# A helical minibinder for a SprT-like domain

The site on this SprT-like domain-containing protein, from a marine metagenome, is chemically mixed. Glycine-rich loops expose backbone groups, acidic and basic side chains lie close together, and aromatic rings sit among them. A binder has to make up for the water it strips from the polar groups while still fitting closely.

Target sequence: MIKLKDLLVERIDYQDTAEQLVKDYGLRSKVKVGTVRGGNRGDYDWVKDIINLKKSYPSVKEFIVTVLHEIDHANDRKSMGWKKYEKEYQKAGDIAVNKGRDFHDDNAFEEKAEKWARKEYSRKWKRKFS

Starting binder: MTEVERLIEELRRALEEAERLLAEYPDIPGADLIAENLRKNRRIYRFDAAHVDEVVDPEVDARALRFKIRNAEGLSEVILRRAEEARRAA

Co-folded model of the target and the binder:
């Protein structure tokens, strides 16, 4: 019933694992583990370049996908600069709300990050963490 | 009162207003989608209120709450706009 990977989830250091993933993608983003607000699985402080993560996830896969999701935000911030990223993020959120959808969850930047993260997990990380 | 505490209260008020408006105009186009959005945001509000003292990154905490406030306020604007459009079409 209990898989070995499920037992290892409680033993994985989320801080160290996320920091290594950040490094693997050529980023210097800081990682903080704690409470994440707004119903988000993770969050990204684009001003200070900080990835915020929860203390627990349903599985190792969901943890890794979440870190990759926030890494995609960090890549966008690096490419665009945080002021332009913030402006474009706000525009994308307003488009979603104007359709009666969620400012965050239906934001084009969030949809892109999630799609990339799930594809990247399958491509590069599934074998190591599954 | 901390900023997170103030924003949680503001979120509560914004959610109540959107919920009230949807109850007043339940037949607007997209009412079911808006209702589902509001139910999700009500659950989010409950979690954030229950964890009000758990601050990790104050600016990101505040921003996440402001996004939910913006969402609730935007839904109120959408409800009112669609109700007016329906009234004028009648």

The 90-residue binder meets the site with helix 2, helix 3 and the loop between them. All structures and binding outcomes here are computed, and none is measured. Each candidate is built on, and compared with, the best design so far, called the parent sequence.

## Helix 3 along the target surface

The first candidate combines R63->F and R82->Q, both in helix 3. R63 forms a salt bridge with target D43, hydrogen bonds to the Y44 backbone and rests on W46, while R82 only grazes target N98 to G100. Against the starting sequence, the pair is predicted to give a better binder, and it becomes the parent. F63 lies across target D45, W46 and V47, and Q82 makes no lasting contact. Nonpolar packing may compensate for the lost salt bridge.

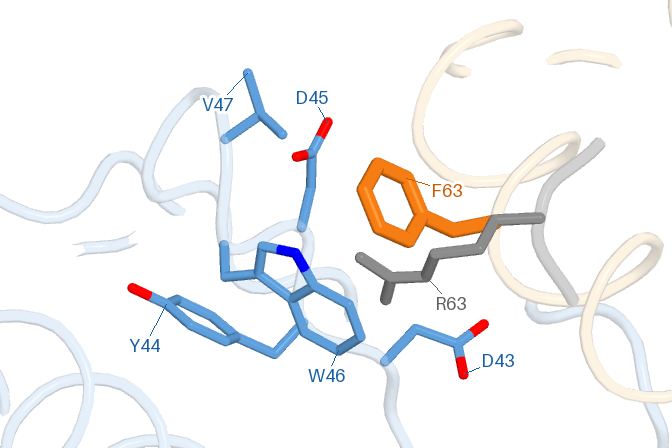
R63->F beside target D43 to V47, with the old side chain gray, the new one orange and target residues blue. Here and below, any dashes link polar atoms that lie close in one sampled model; the description keeps to bonds found in a majority of the models.

Q82->R restores arginine where glutamine has no stable partner. Given this substitution, the variant is expected to surpass the parent in binding, and it is carried forward. R82 now hydrogen bonds to the backbone of target N98, probably helped by its longer reach. Only F63 now differs from the start, so that substitution is favorable by itself in this background.

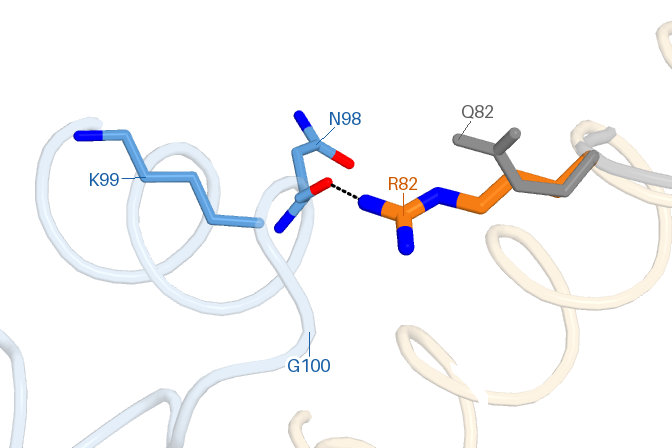
Q82->R beside target N98, K99 and G100.

V60->H and L75->W enlarge two helix 3 residues. V60 packs against target I50 and N52, and L75 against target V97 and G100. Predicted binding after these substitutions is much weaker. H60 hydrogen bonds to target D43, D45 and N52, and W75 moves onto target R101 and D102, but binder N37 and E54 lose hydrogen bonds to target R101 and R37, respectively. Either ring may push the binder out of position.

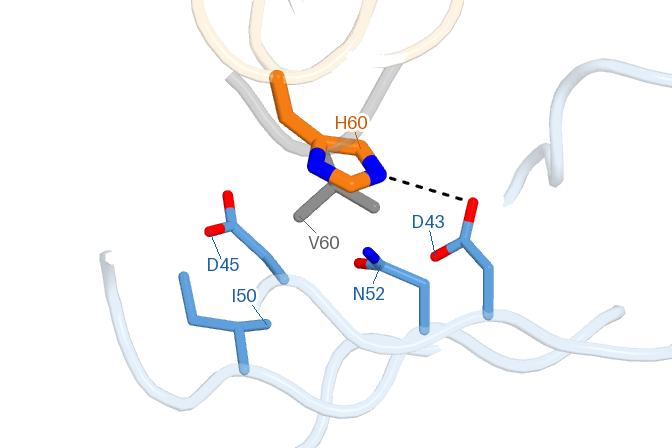
V60->H among target D43, D45, I50 and N52.

## The target's glycine-rich loops

The next candidate carries V56->D, A64->Q and A89->R. Loop residue V56 sits on target G34 and T35, A64 in helix 3 touches target R37, and A89 has no steady contact. The predicted effect on binding, judged against the parent, is a large reduction. D56 hardly reaches the target, Q64 extends to target D43, and R89 stays free. Lost loop packing and crowding at position 64 are both plausible causes.

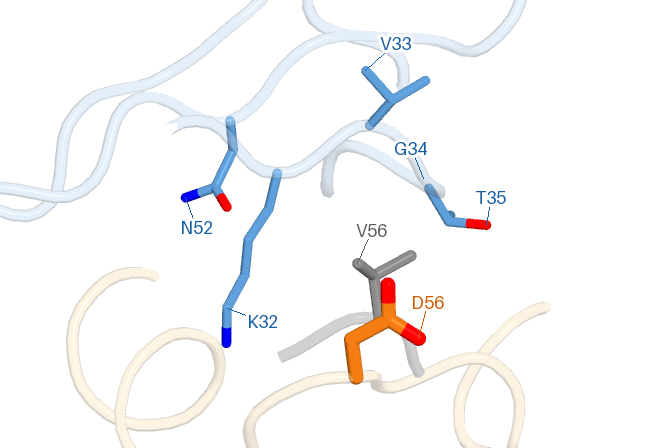
V56->D near target K32 to T35 and N52.

L33->E, F67->M and K68->R come together. L33 in helix 2 covers target G100. In helix 3, F67 nestles among target W46, Y89, F103 and H104, and K68 touches target G38 and pairs with D102 and D105. Against the parent, this set is predicted to leave a poorer binder. E33 pairs with target R101, M67 keeps the same neighbors, and R68 adds hydrogen bonds to target G38 and N40. The new polar contacts may not repay the loss of leucine packing or of a rigid aromatic ring.

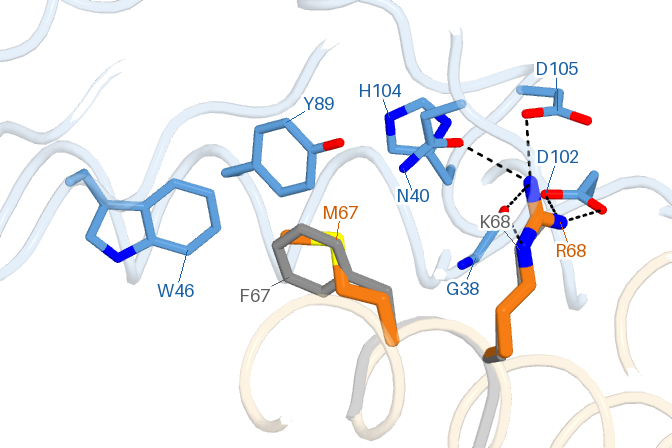
K68->R and F67->M with target G38, N40, W46, Y89, D102, H104 and D105.

L33->A, A64->R and R81->Y replace the leucine on target G100, the alanine on target R37 and a helix 3 arginine that brushes target N98. Given these substitutions, the variant is expected to fall far short of the parent in binding. A33 nearly loses contact, Y81 finds no partner, and R64 leaves target R37 for a salt bridge with D43. Binder I44 also comes off target G39, which suggests a disturbed fit along that loop.

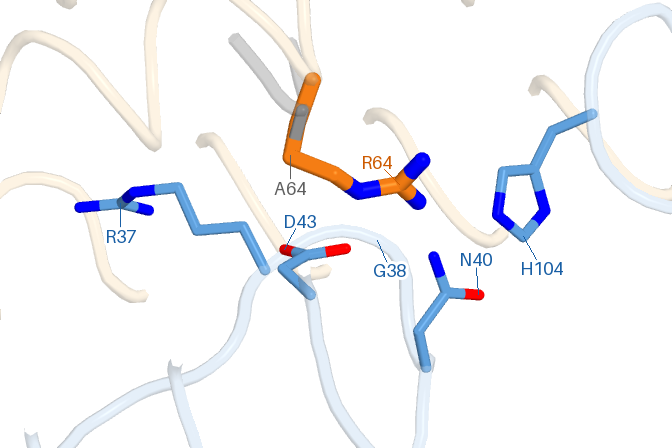
A64->R near target R37, G38, N40, D43 and H104.

V52->E, V56->W and R82->T alter two loop valines and helix 3. V52 skims target R37, V56 rests on target G34 and T35, and R82 bonds to the target N98 backbone. Modelled binding after these changes is much weaker. No reliable bound arrangement emerges, so there are no contacts to explain the result or single out a substitution.

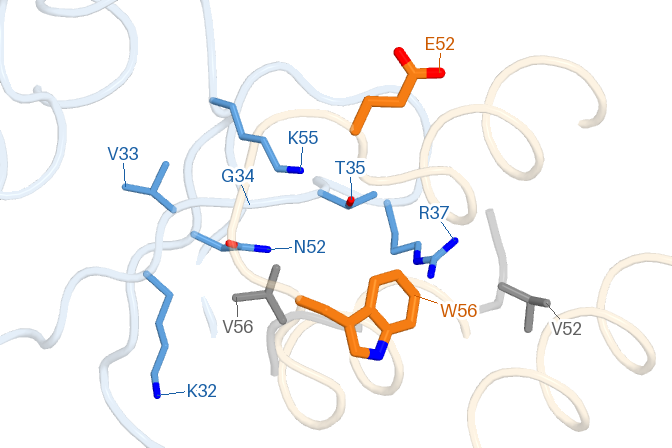
V56->W and V52->E laid onto the parent's pose, near target K32 to T35, R37, N52 and K55.

## Around target R37

D61->L replaces a helix 3 aspartate that packs against target R37 and forms a salt bridge with it. The computed effect on binding is a large reduction. L61 scarcely meets the arginine, and binder D48 loses its packing and backbone hydrogen bond there too. The carboxylate probably holds R37 in place for its other partners.

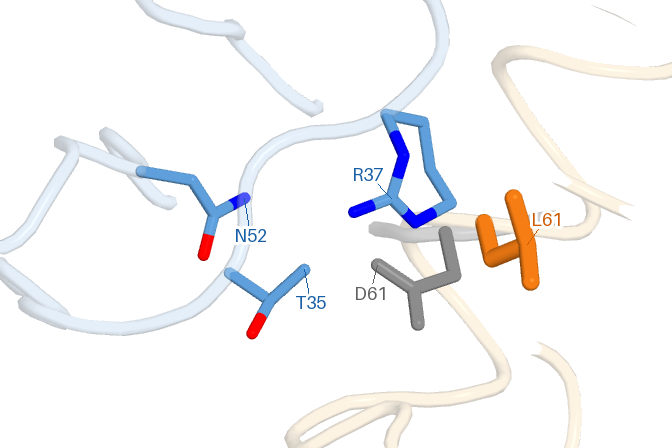
D61->L beside target T35, R37 and N52.

D61->T changes the same salt-bridging residue, along with V4->I in helix 1, where valine is only just in reach of target R37. Against the parent, the pair is predicted to make a much poorer binder. T61 still packs on the arginine but offers no charge, and I4 has no steady contact. Although two positions change, the result agrees with the leucine candidate in suggesting a need for an acid at 61.

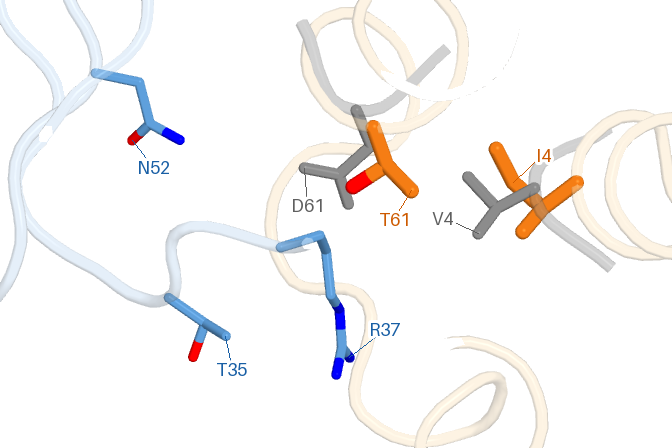
D61->T and V4->I near target T35, R37 and N52.

A64->L enlarges the alanine that lies against target R37, with nothing else changed. The variant is expected to bind far less well than the parent. L64 packs on target D43 instead, and binder I44, E54 and V56 lose contacts with target G39, T35 and G34, respectively. Polar, charged and nonpolar replacements all reach D43 and all accompany large predicted losses, so size is the likely problem.

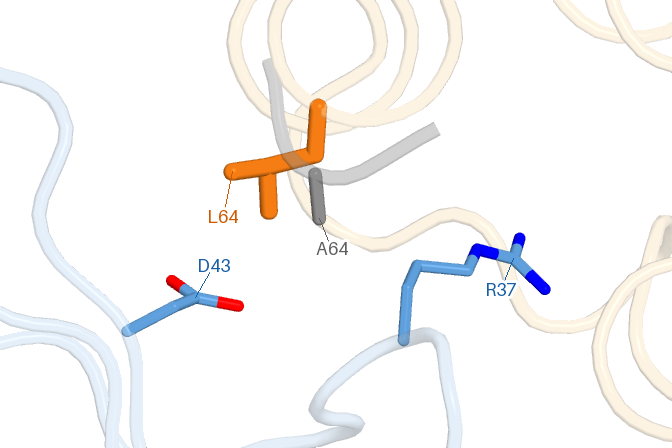
A64->L beside target R37 and D43.

## The target's aromatic patch and acidic strand

I8->Q, F63->I and N71->M form the next candidate. I8 in helix 1 grazes target R37, and F63 covers target D45 to V47. N71 in helix 3 packs on target D102 and F103 and hydrogen bonds to the latter's backbone. Predicted binding after these substitutions is much weaker. The complex cannot be modelled with confidence, leaving the cause open, though methionine cannot donate the hydrogen bond that asparagine does.

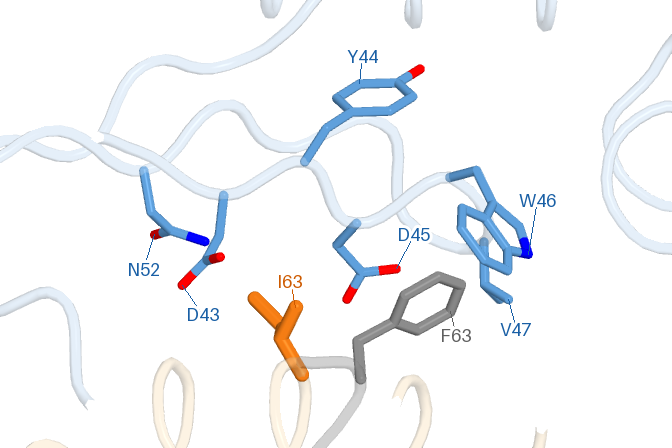
F63->I near target D43 to V47 and N52.

K40->H, F63->H and F67->M replace a helix 2 lysine paired with target D105 and the two phenylalanines that touch target W46. The predicted effect on binding, relative to the parent, is a reduction. H40 loses the salt bridge, H63 trades packing on target V47 for a hydrogen bond to the Y44 backbone, and M67 retains its aromatic neighbors. Both candidates with M67 fare worse, which hints at a preference for the ring without isolating it.

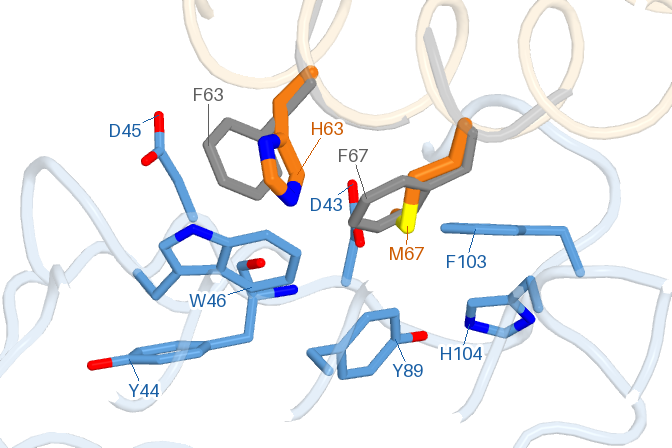
F67->M and F63->H with target D43 to W46, Y89, F103 and H104.

## The binder loop and its flanking helices

D57->N neutralizes a loop aspartate that packs on target K32 and forms a salt bridge with it. Against the parent, this substitution is predicted to yield a better binder, and it is kept. N57 still touches K32, binder V60 gains packing on target D43, and binder E54 now bonds to target T35 through its own backbone. Removing a negative charge near the target's acidic strand may be worth more than the salt bridge.

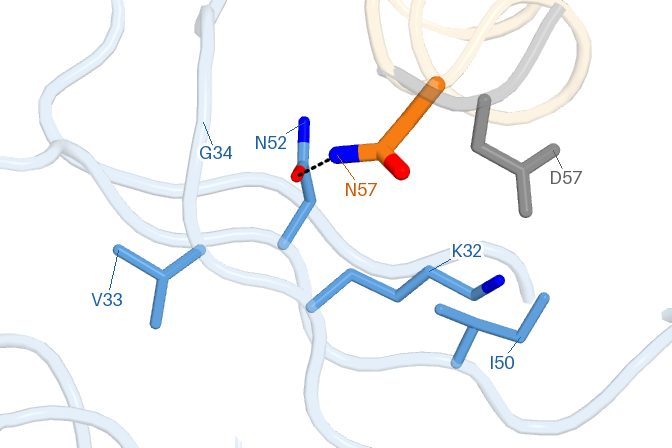
D57->N near target K32 to G34, I50 and N52.

A64->L is tried on this new parent, again replacing the methyl group against target R37. The variant is expected to fall far below the parent in binding. L64 once more settles on target D43, while binder D48 loses its salt bridge with target R37 and binder I44 leaves target G39. The repeat supports the inference that there is little room here.

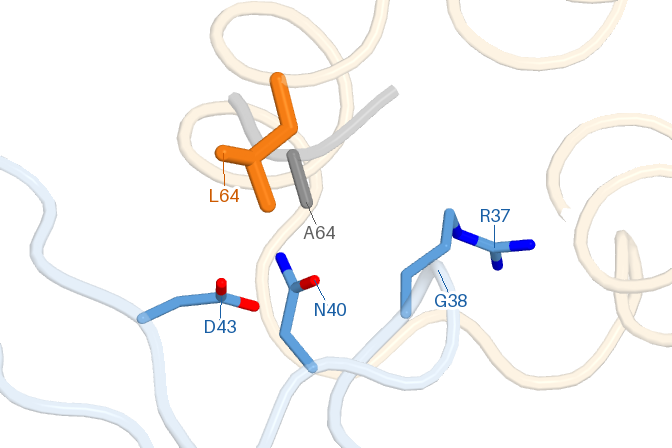
A64->L near target R37, G38, N40 and D43.

I8->V and E24->R both fall in helix 1, where I8 brushes target R37 and E24 has no regular partner. Computed binding after these substitutions is weaker. Neither new residue holds a target contact, and binder V56 slips off target G34. The contacts explain little, and an indirect effect through the binder's fold is possible.

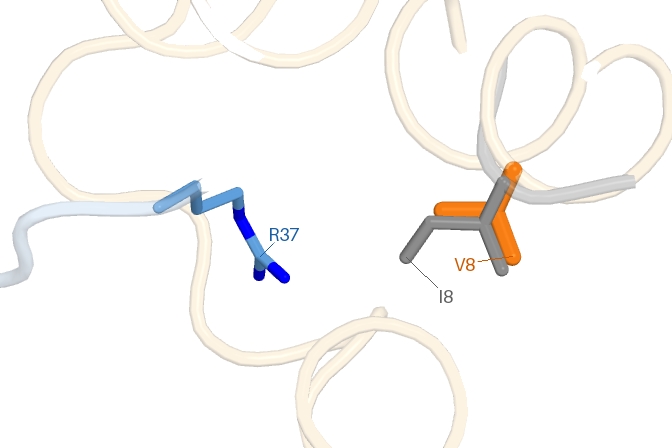
I8->V near target R37.

E16->D, D48->M and F63->R span all three helices. E16 has no steady contact, and F63 lies on target D45 to V47. D48 engages target R37 through packing, a salt bridge and a backbone hydrogen bond, and also bonds to the target G38 backbone. The predicted effect on binding is an improvement, and this becomes the parent. D16 stays free, M48 and binder F47 pack on target R37, and R63 pairs with target D43 and D45. Binder N57 gains a bond to the target T35 backbone, while binder K40 lets go of target D105. Nonpolar cover for R37 and a better charge match at the strand may both help, but no substitution can take the credit, especially as phenylalanine was earlier favored at 63.

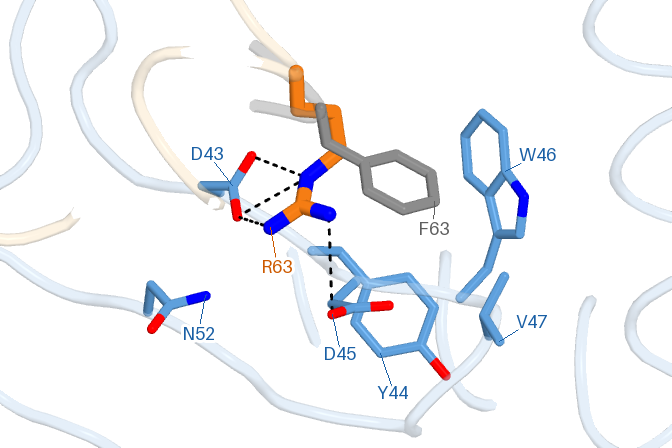
F63->R beside target D43 to V47 and N52.

V55->S changes a loop valine at the fringe of target R37. Against the parent, it is predicted to leave binding about unchanged, and it is not kept. S55 is just as peripheral, and the gains and losses in contacts elsewhere appear to cancel.

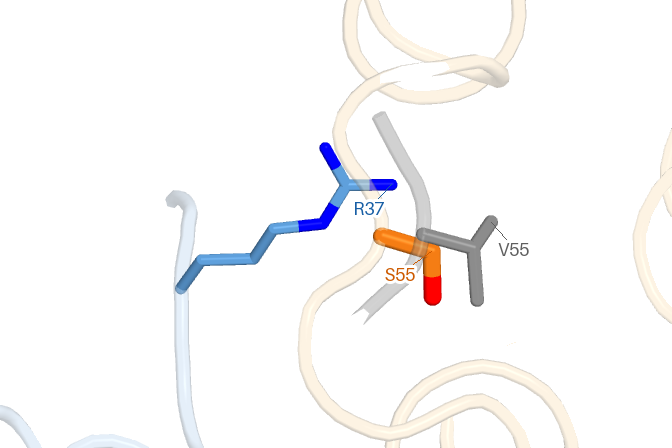
V55->S near target R37.

## The resulting complex

The best design differs from the start by E16->D, D48->M and D57->N, with positions 63 and 82 back at arginine. It has a confidently modelled interface and is predicted to bind far better than the starting binder.

Final binder: MTEVERLIEELRRALDEAERLLAEYPDIPGADLIAENLRKNRRIYRFMAAHVDEVVNPEVDARALRFKIRNAEGLSEVILRRAEEARRAA

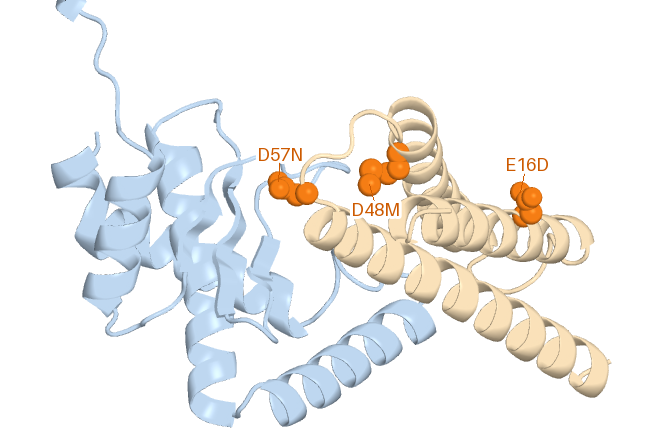
The whole final complex, with the target pale blue, the binder pale orange and side chains that differ from the start as orange spheres.

## What the predictions favor

The predictions favor a close fit around target R37, with an acid at binder position 61 and a small residue at 64. The best design adds nonpolar packing there from F47 and M48. In the binder loop, neutral asparagine is preferred to aspartate at 57, V56 packs on target T35, and position 55 tolerates serine.

Facing the target's acidic strand and W46, position 63 can use phenylalanine for packing or arginine for salt bridges, depending on the background. Arginine is favored over glutamine at 82, where it reaches the target N98 backbone. Binder F67 in the aromatic patch, N71 against target D102 and F103, and V60, L33 and L75 are worth retaining, although they were only changed in combinations. The unaltered N37 and R70 supply backbone hydrogen bonds to target G100 and R101 and a salt bridge with target D94, respectively.

The predictions argue most clearly against bulk at 64 and loss of charge at 61, and more tentatively against large rings at 56, 60 and 75. They also caution against adding hydrogen bonds or salt bridges at the expense of the fit along the target's glycine-rich loops.